Q: The target is a DUF3052 domain-containing protein from the Terrabacteria group: MADAWKKLMLHKAKRPLALNVPGGDYEKLLGSLPEGSVVETEPTGENGAYDFVHLFVTSVAELEEKGPLALAAIQHDGVLWFSYPKKTSKIKTDINRDAGWKIVRAAGYEAVTQVAIDETWSALRFRPASAIPTLTRSFTND

The starting binder is this nanobody: QVQLQESGGGLVQPGGSLRLSCAASGTTSSLSFMGWYRQAPGKERELVASIFGESATHYAESVEGRFTISRDNVKNTLYLQMNSLKPEDTAMYYCRDLVRRSWGQGTQVTVSS

Modelled complex:
Amino acid sequence: MADAWKKLMLHKAKRPLALNVPGGDYEKLLGSLPEGSVVETEPTGENGAYDFVHLFVTSVAELEEKGPLALAAIQHDGVLWFSYPKKTSKIKTDINRDAGWKIVRAAGYEAVTQVAIDETWSALRFRPASAIPTLTRSFTND
Amino acid sequence: QVQLQESGGGLVQPGGSLRLSCAASGTTSSLSFMGWYRQAPGKERELVASIFGESATHYAESVEGRFTISRDNVKNTLYLQMNSLKPEDTAMYYCRDLVRRSWGQGTQVTVSS
Repeated sequence: MADAWKKLMLHKAKRPLALNVPGGDYEKLLGSLPEGSVVETEPTGENGAYDFVHLFVTSVAELEEKGPLALAAIQHDGVLWFSYPKKTSKIKTDINRDAGWKIVRAAGYEAVTQVAIDETWSALRFRPASAIPTLTRSFTND
Repeated sequence: QVQLQESGGGLVQPGGSLRLSCAASGTTSSLSFMGWYRQAPGKERELVASIFGESATHYAESVEGRFTISRDNVKNTLYLQMNSLKPEDTAMYYCRDLVRRSWGQGTQVTVSS
């Protein structure tokens, strides 16, 4: 697998947080971490303390339960990933790239990028809608 | 430490209304990421409504259009306005600080004819 942490932009994070990690070991899940990286797994009680947050969920119900913590923990326009089971995994889920994200969109976020982590997990990056350029098509007129 | 105290529950007929309150005290200075959850007998606790940051809200599908979450930062109080109540809304209702993962003690809502 190409370095999963590069796809996730983990090497750029100053204070990364990984939540609800399958098997409890983020480095093992990704295969490796950037040199010198320390990934927290227990959030502080401070809003916006992390410039990188990655939450793993298997259902909309779990996203509704745990998603608010991830949304509170991420700084404005920090790197925010939600991972869910791939269609080809054995894990039953009501989440896919296009469905299940009502609570995240309600918080003012929109999906911008999807990457594969491994055979089981996809990751979907969200950004605040206000941070997504609305005039990008105007600049790319050709 | 944040301390959360719910109130406003009670017995109400179907179609009635209640307003729940959650008074927050202790070290919290903001109600920026708060939620209401409920637990019916024999069921798991489930999200009812959340409020995020300045004014973003989310509602469970079963209560959308009937319930309204709000807060008063001067009074340090979170509210849940519950209209058009149904028997299936019967549950213990809990206030939660989503960042600190703190729970209140709960207030009972019973909807019966």

Where does it sit?

A: Every structure and binding effect here is computed, not measured. The nanobody covers two helical stretches of the target, E64 to A72 and K102 to A107, and a loop from E42 to N47. Numbering runs sequentially along each chain, without an antibody scheme. Each candidate is built on, and compared with, the best design so far, called the template.

Q: What does R100D in CDR3 do?

A: Predicted affinity decreases. Binder R100 only grazes target G45, and the aspartate candidate has no reliable pose. Its negative charge may be unwelcome near target E42 and E46.

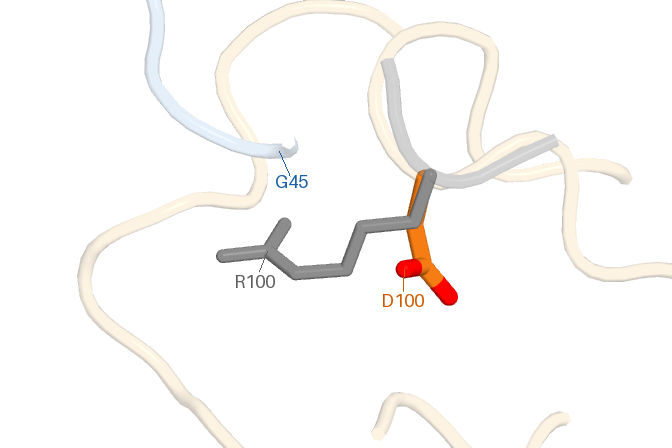
R100D is laid onto the template's pose, with the old side chain gray, the new one orange and target G45 blue. Only one of the repeated predictions is pictured each time, with dashes for its possible hydrogen bonds; the text counts only contacts that most of the models share.

Q: And S32Y in CDR1?

A: It comes out behind in the prediction. Binder S32 lies at the rim, just reaching target N47. With tyrosine, the complex is too uncertain for contacts to explain the loss.

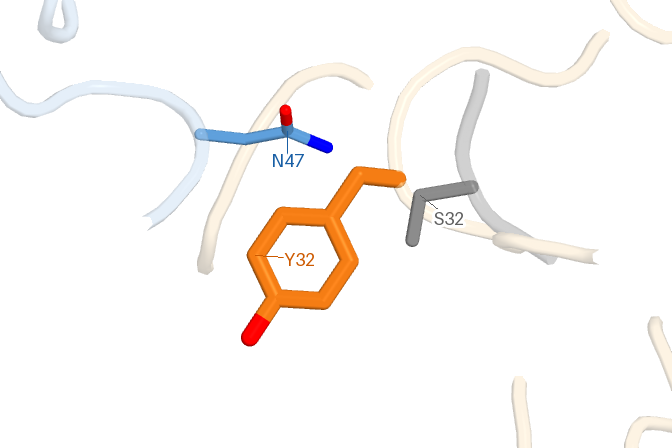
S32Y is shown beside target N47.

Q: How does A56G in CDR2 fare?

A: Predicted binding is about the same, so the template stays. Binder A56 rests against target A107, whereas glycine only brushes A106. The hydrogen bond from binder H58 to target E64 also disappears, suggesting that neither original contact is essential.

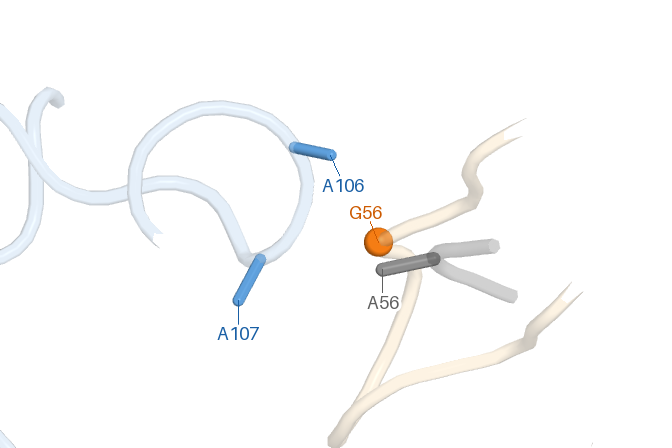
A56G is shown with target A106 and A107.

Q: What about S32K?

A: Predicted affinity is essentially unchanged, and serine stays. Lysine skims target N47 much as serine does, and binder H58 again loses its hydrogen bond without evident cost. This rim position apparently tolerates a flexible side chain better than a bulky ring.

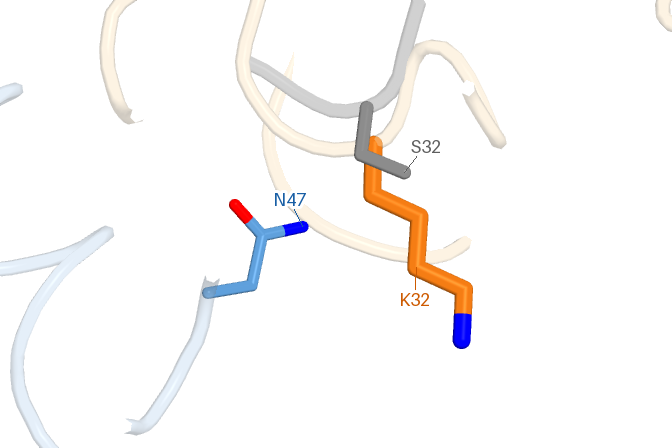
S32K appears next to target N47.

Q: What happens with S50D in CDR2?

A: This candidate is predicted to bind far more weakly. Binder S50 lightly touches target P68, and the variant cannot be placed with confidence. A plausible cause is the cost of stripping water from a charged group beside a nonpolar proline ring.

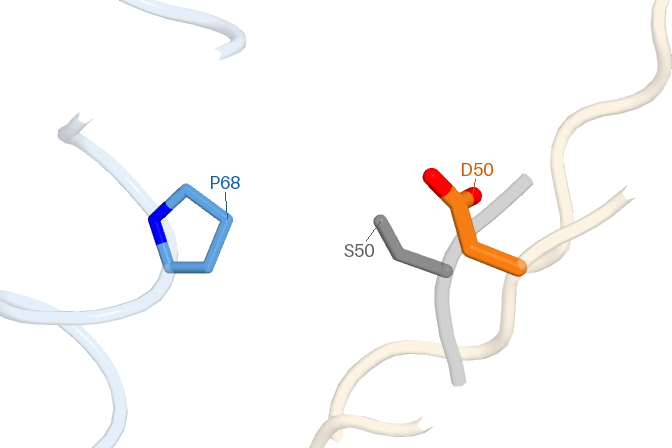
S50D is shown with target P68.

Q: And R96W in CDR3?

A: The substitution is computed to be unfavorable. Binder R96 makes only marginal contact with target E65, and tryptophan yields no dependable pose. Losing a positive charge near that glutamate could matter, as could the added bulk.

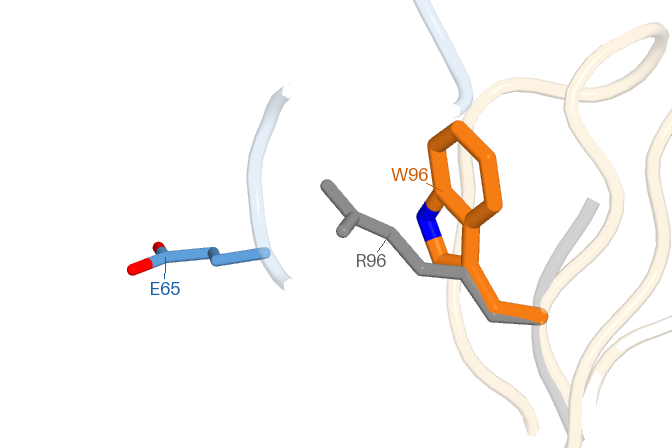
R96W is laid onto the template's pose near target E65.

Q: How does F33I in CDR1 compare?

A: It is predicted to weaken binding. Binder F33 lies against target N47, L71 and A72, spanning loop and helix. The shorter, branched isoleucine may not cover that surface, though its placement is uncertain.

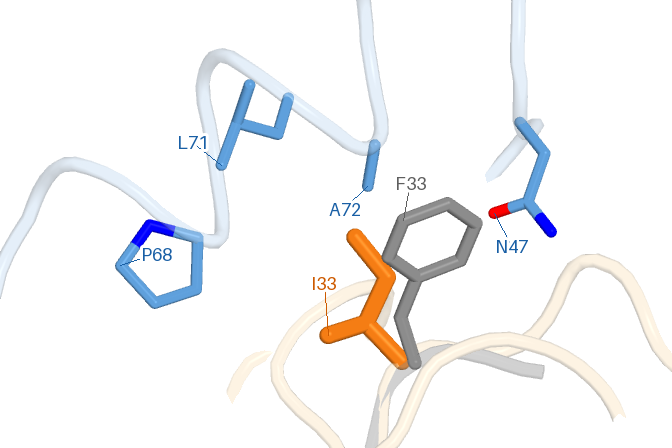
F33I is overlaid on the template's pose with target N47, P68, L71 and A72.

Q: What does H58F in CDR2 do?

A: Predicted affinity increases, and this candidate becomes the template. Binder H58 hydrogen-bonds to target E64 and leans on K102 and I103. Phenylalanine gives up the hydrogen bond but sits against those same residues and also reaches target A106. The patch seems to suit a nonpolar ring, which can use the carbon stems of glutamate and lysine as packing surface.

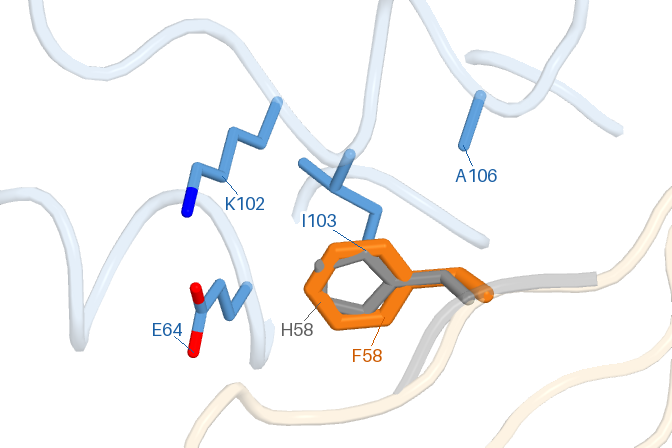
H58F is shown among target E64, K102, I103 and A106.

Q: With F58 in place, what about R100L?

A: It comes out far ahead in the prediction and is carried forward. Leucine settles against target G45, which arginine hardly reaches, and binder R96 and L98 both gain contact with target L69. Since aspartate is computed to be unfavorable here, simply removing the positive charge seems insufficient. A nonpolar side chain probably helps CDR3 seat more closely.

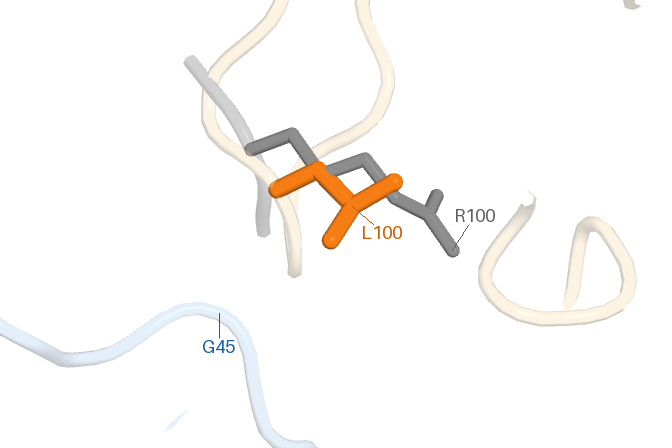
R100L is shown beside target G45.

Q: How does F33W fare?

A: Predicted affinity decreases sharply. Phenylalanine's fit against target N47, L71 and A72 gives way to a complex with no trustworthy pose. With isoleucine also behind, the likely reading is that this spot is selective for both size and shape.

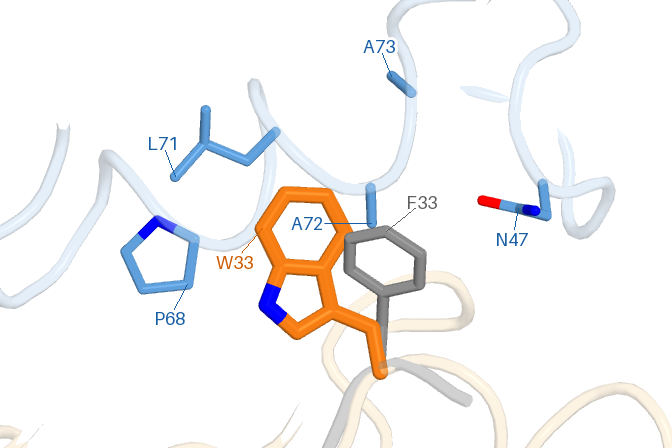
F33W is laid onto the template's pose with target N47, P68, L71, A72 and A73.

Q: And F58Y?

A: That candidate is predicted to bind more weakly. Tyrosine keeps the ring's contacts with target E64, K102, I103 and A106 and adds a hydrogen bond to that glutamate, so the contacts alone do not explain the loss. As with histidine, the bond may not repay the cost of taking polar groups out of water.

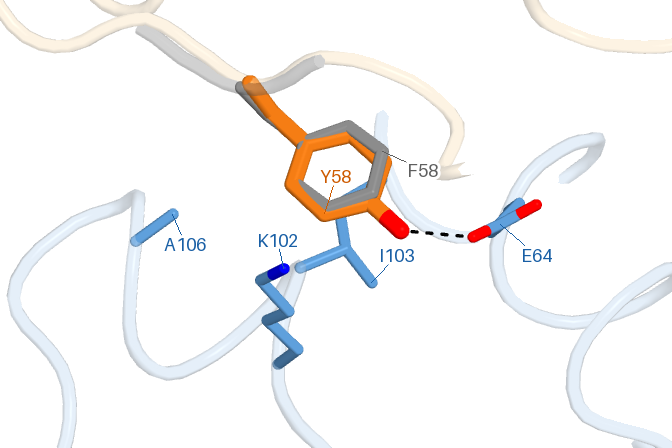
F58Y appears with target E64, K102, I103 and A106.

Q: What about F58M?

A: It is computed to be strongly unfavorable. Of the ring's target partners, methionine keeps only K102, and the pose shifts. Binder F33, Y37 and L47 lose their contacts with target N47, the E65 backbone and E64, respectively. New contacts, including a salt bridge from binder R96 to target E65, do not compensate. Being nonpolar is apparently not enough at position 58 without the flat ring.

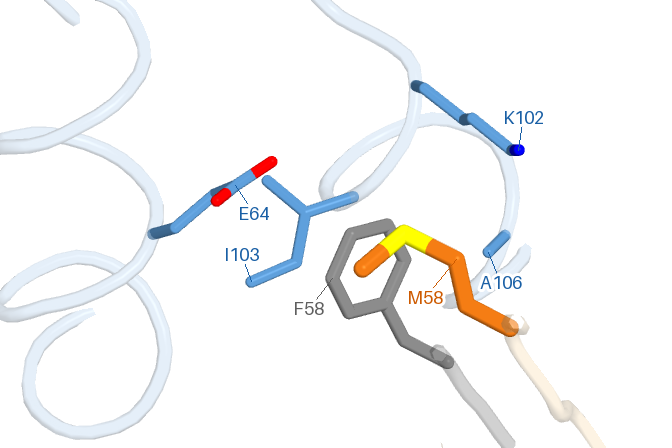
F58M is shown with target E64, K102, I103 and A106.

Q: What does F52W in CDR2 do?

A: It is predicted to weaken binding greatly. Binder F52 nestles between the helices against target P68, L71, I103 and A107. Tryptophan loses A107 and picks up target E64 and G67 as the nanobody moves, and binder F33, Y37 and L47 lose the same contacts as with F58M. Despite some gains elsewhere, the larger ring seems to push the interface out of register.

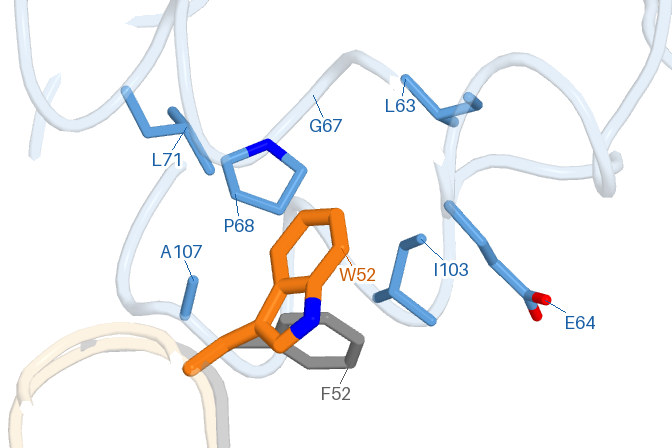
F52W is shown with the old binder laid onto the new pose, among target L63, E64, G67, P68, L71, I103 and A107.

Q: How does L98P in CDR3 compare?

A: This candidate is predicted to bind more tightly and becomes the template. Proline, like leucine, rests on target P68 and L69. Binder S30 gains a hydrogen bond to target N47, and binder Y37 moves its hydrogen bond from the backbone of target E65 to that of E64. Binder A56 and R96 lose contact with target A107 and L69, respectively. Proline may favor a useful loop shape, but these mixed changes point to no single cause.

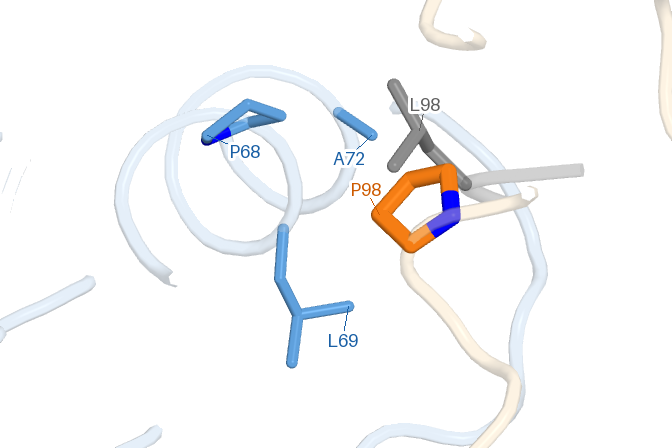
L98P is shown with target P68, L69 and A72.

Q: And P98F?

A: Predicted affinity increases, so phenylalanine is kept. It too lies against target P68 and L69. Binder A56 and R96 recover their lost contacts, and R96 adds a hydrogen bond to the backbone of target E65, while binder S30 loses its bond. Proline's rigidity is evidently not required, and a broad ring may cover this nonpolar surface better than either earlier residue.

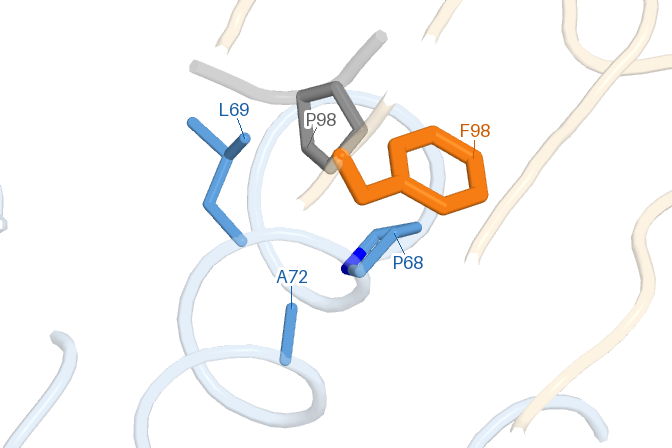
P98F appears with target P68, L69 and A72.

Q: Which design is best overall?

A: The one carrying H58F, L98F and R100L comes out far ahead of the start in the prediction, with a confidently modelled interface. Its sequence is: QVQLQESGGGLVQPGGSLRLSCAASGTTSSLSFMGWYRQAPGKERELVASIFGESATFYAESVEGRFTISRDNVKNTLYLQMNSLKPEDTAMYYCRDFVLRSWGQGTQVTVSS

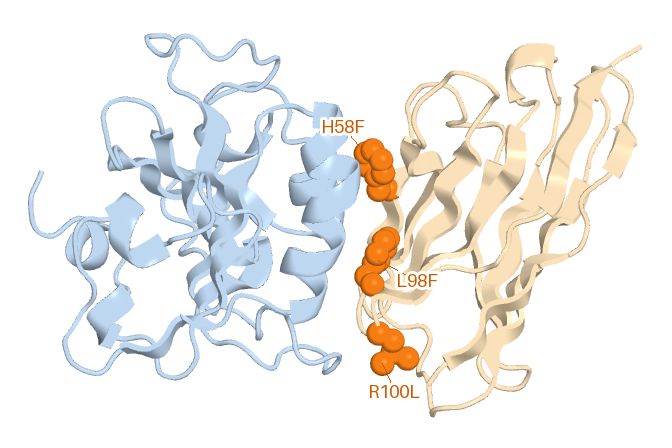
The final complex shows the target in pale blue and the binder in pale orange, with orange spheres for the side chains changed by H58F, L98F and R100L.

Q: What does this target want from a binder?

A: The predictions favor closely fitted nonpolar side chains, with phenylalanine at binder positions 33, 52, 58 and 98 covering the helical surface around target P68, L69, L71 and I103. Binder V99 and L100 lie against the target loop at G45.

Polar contacts complete the modelled interface. Binder E64 and R101 form salt bridges with target K102 and E42, respectively, and binder Y37 and R96 hydrogen-bond to the target backbone. Of these binder residues, only R96 is probed by a substitution.

The predictions argue against aspartate at binder positions 50 and 100, tryptophan at 33, 52 and 96, isoleucine at 33 and tyrosine at 32. At 58, they favor a plain aromatic ring over both a flexible methionine and a ring that offers a hydrogen bond.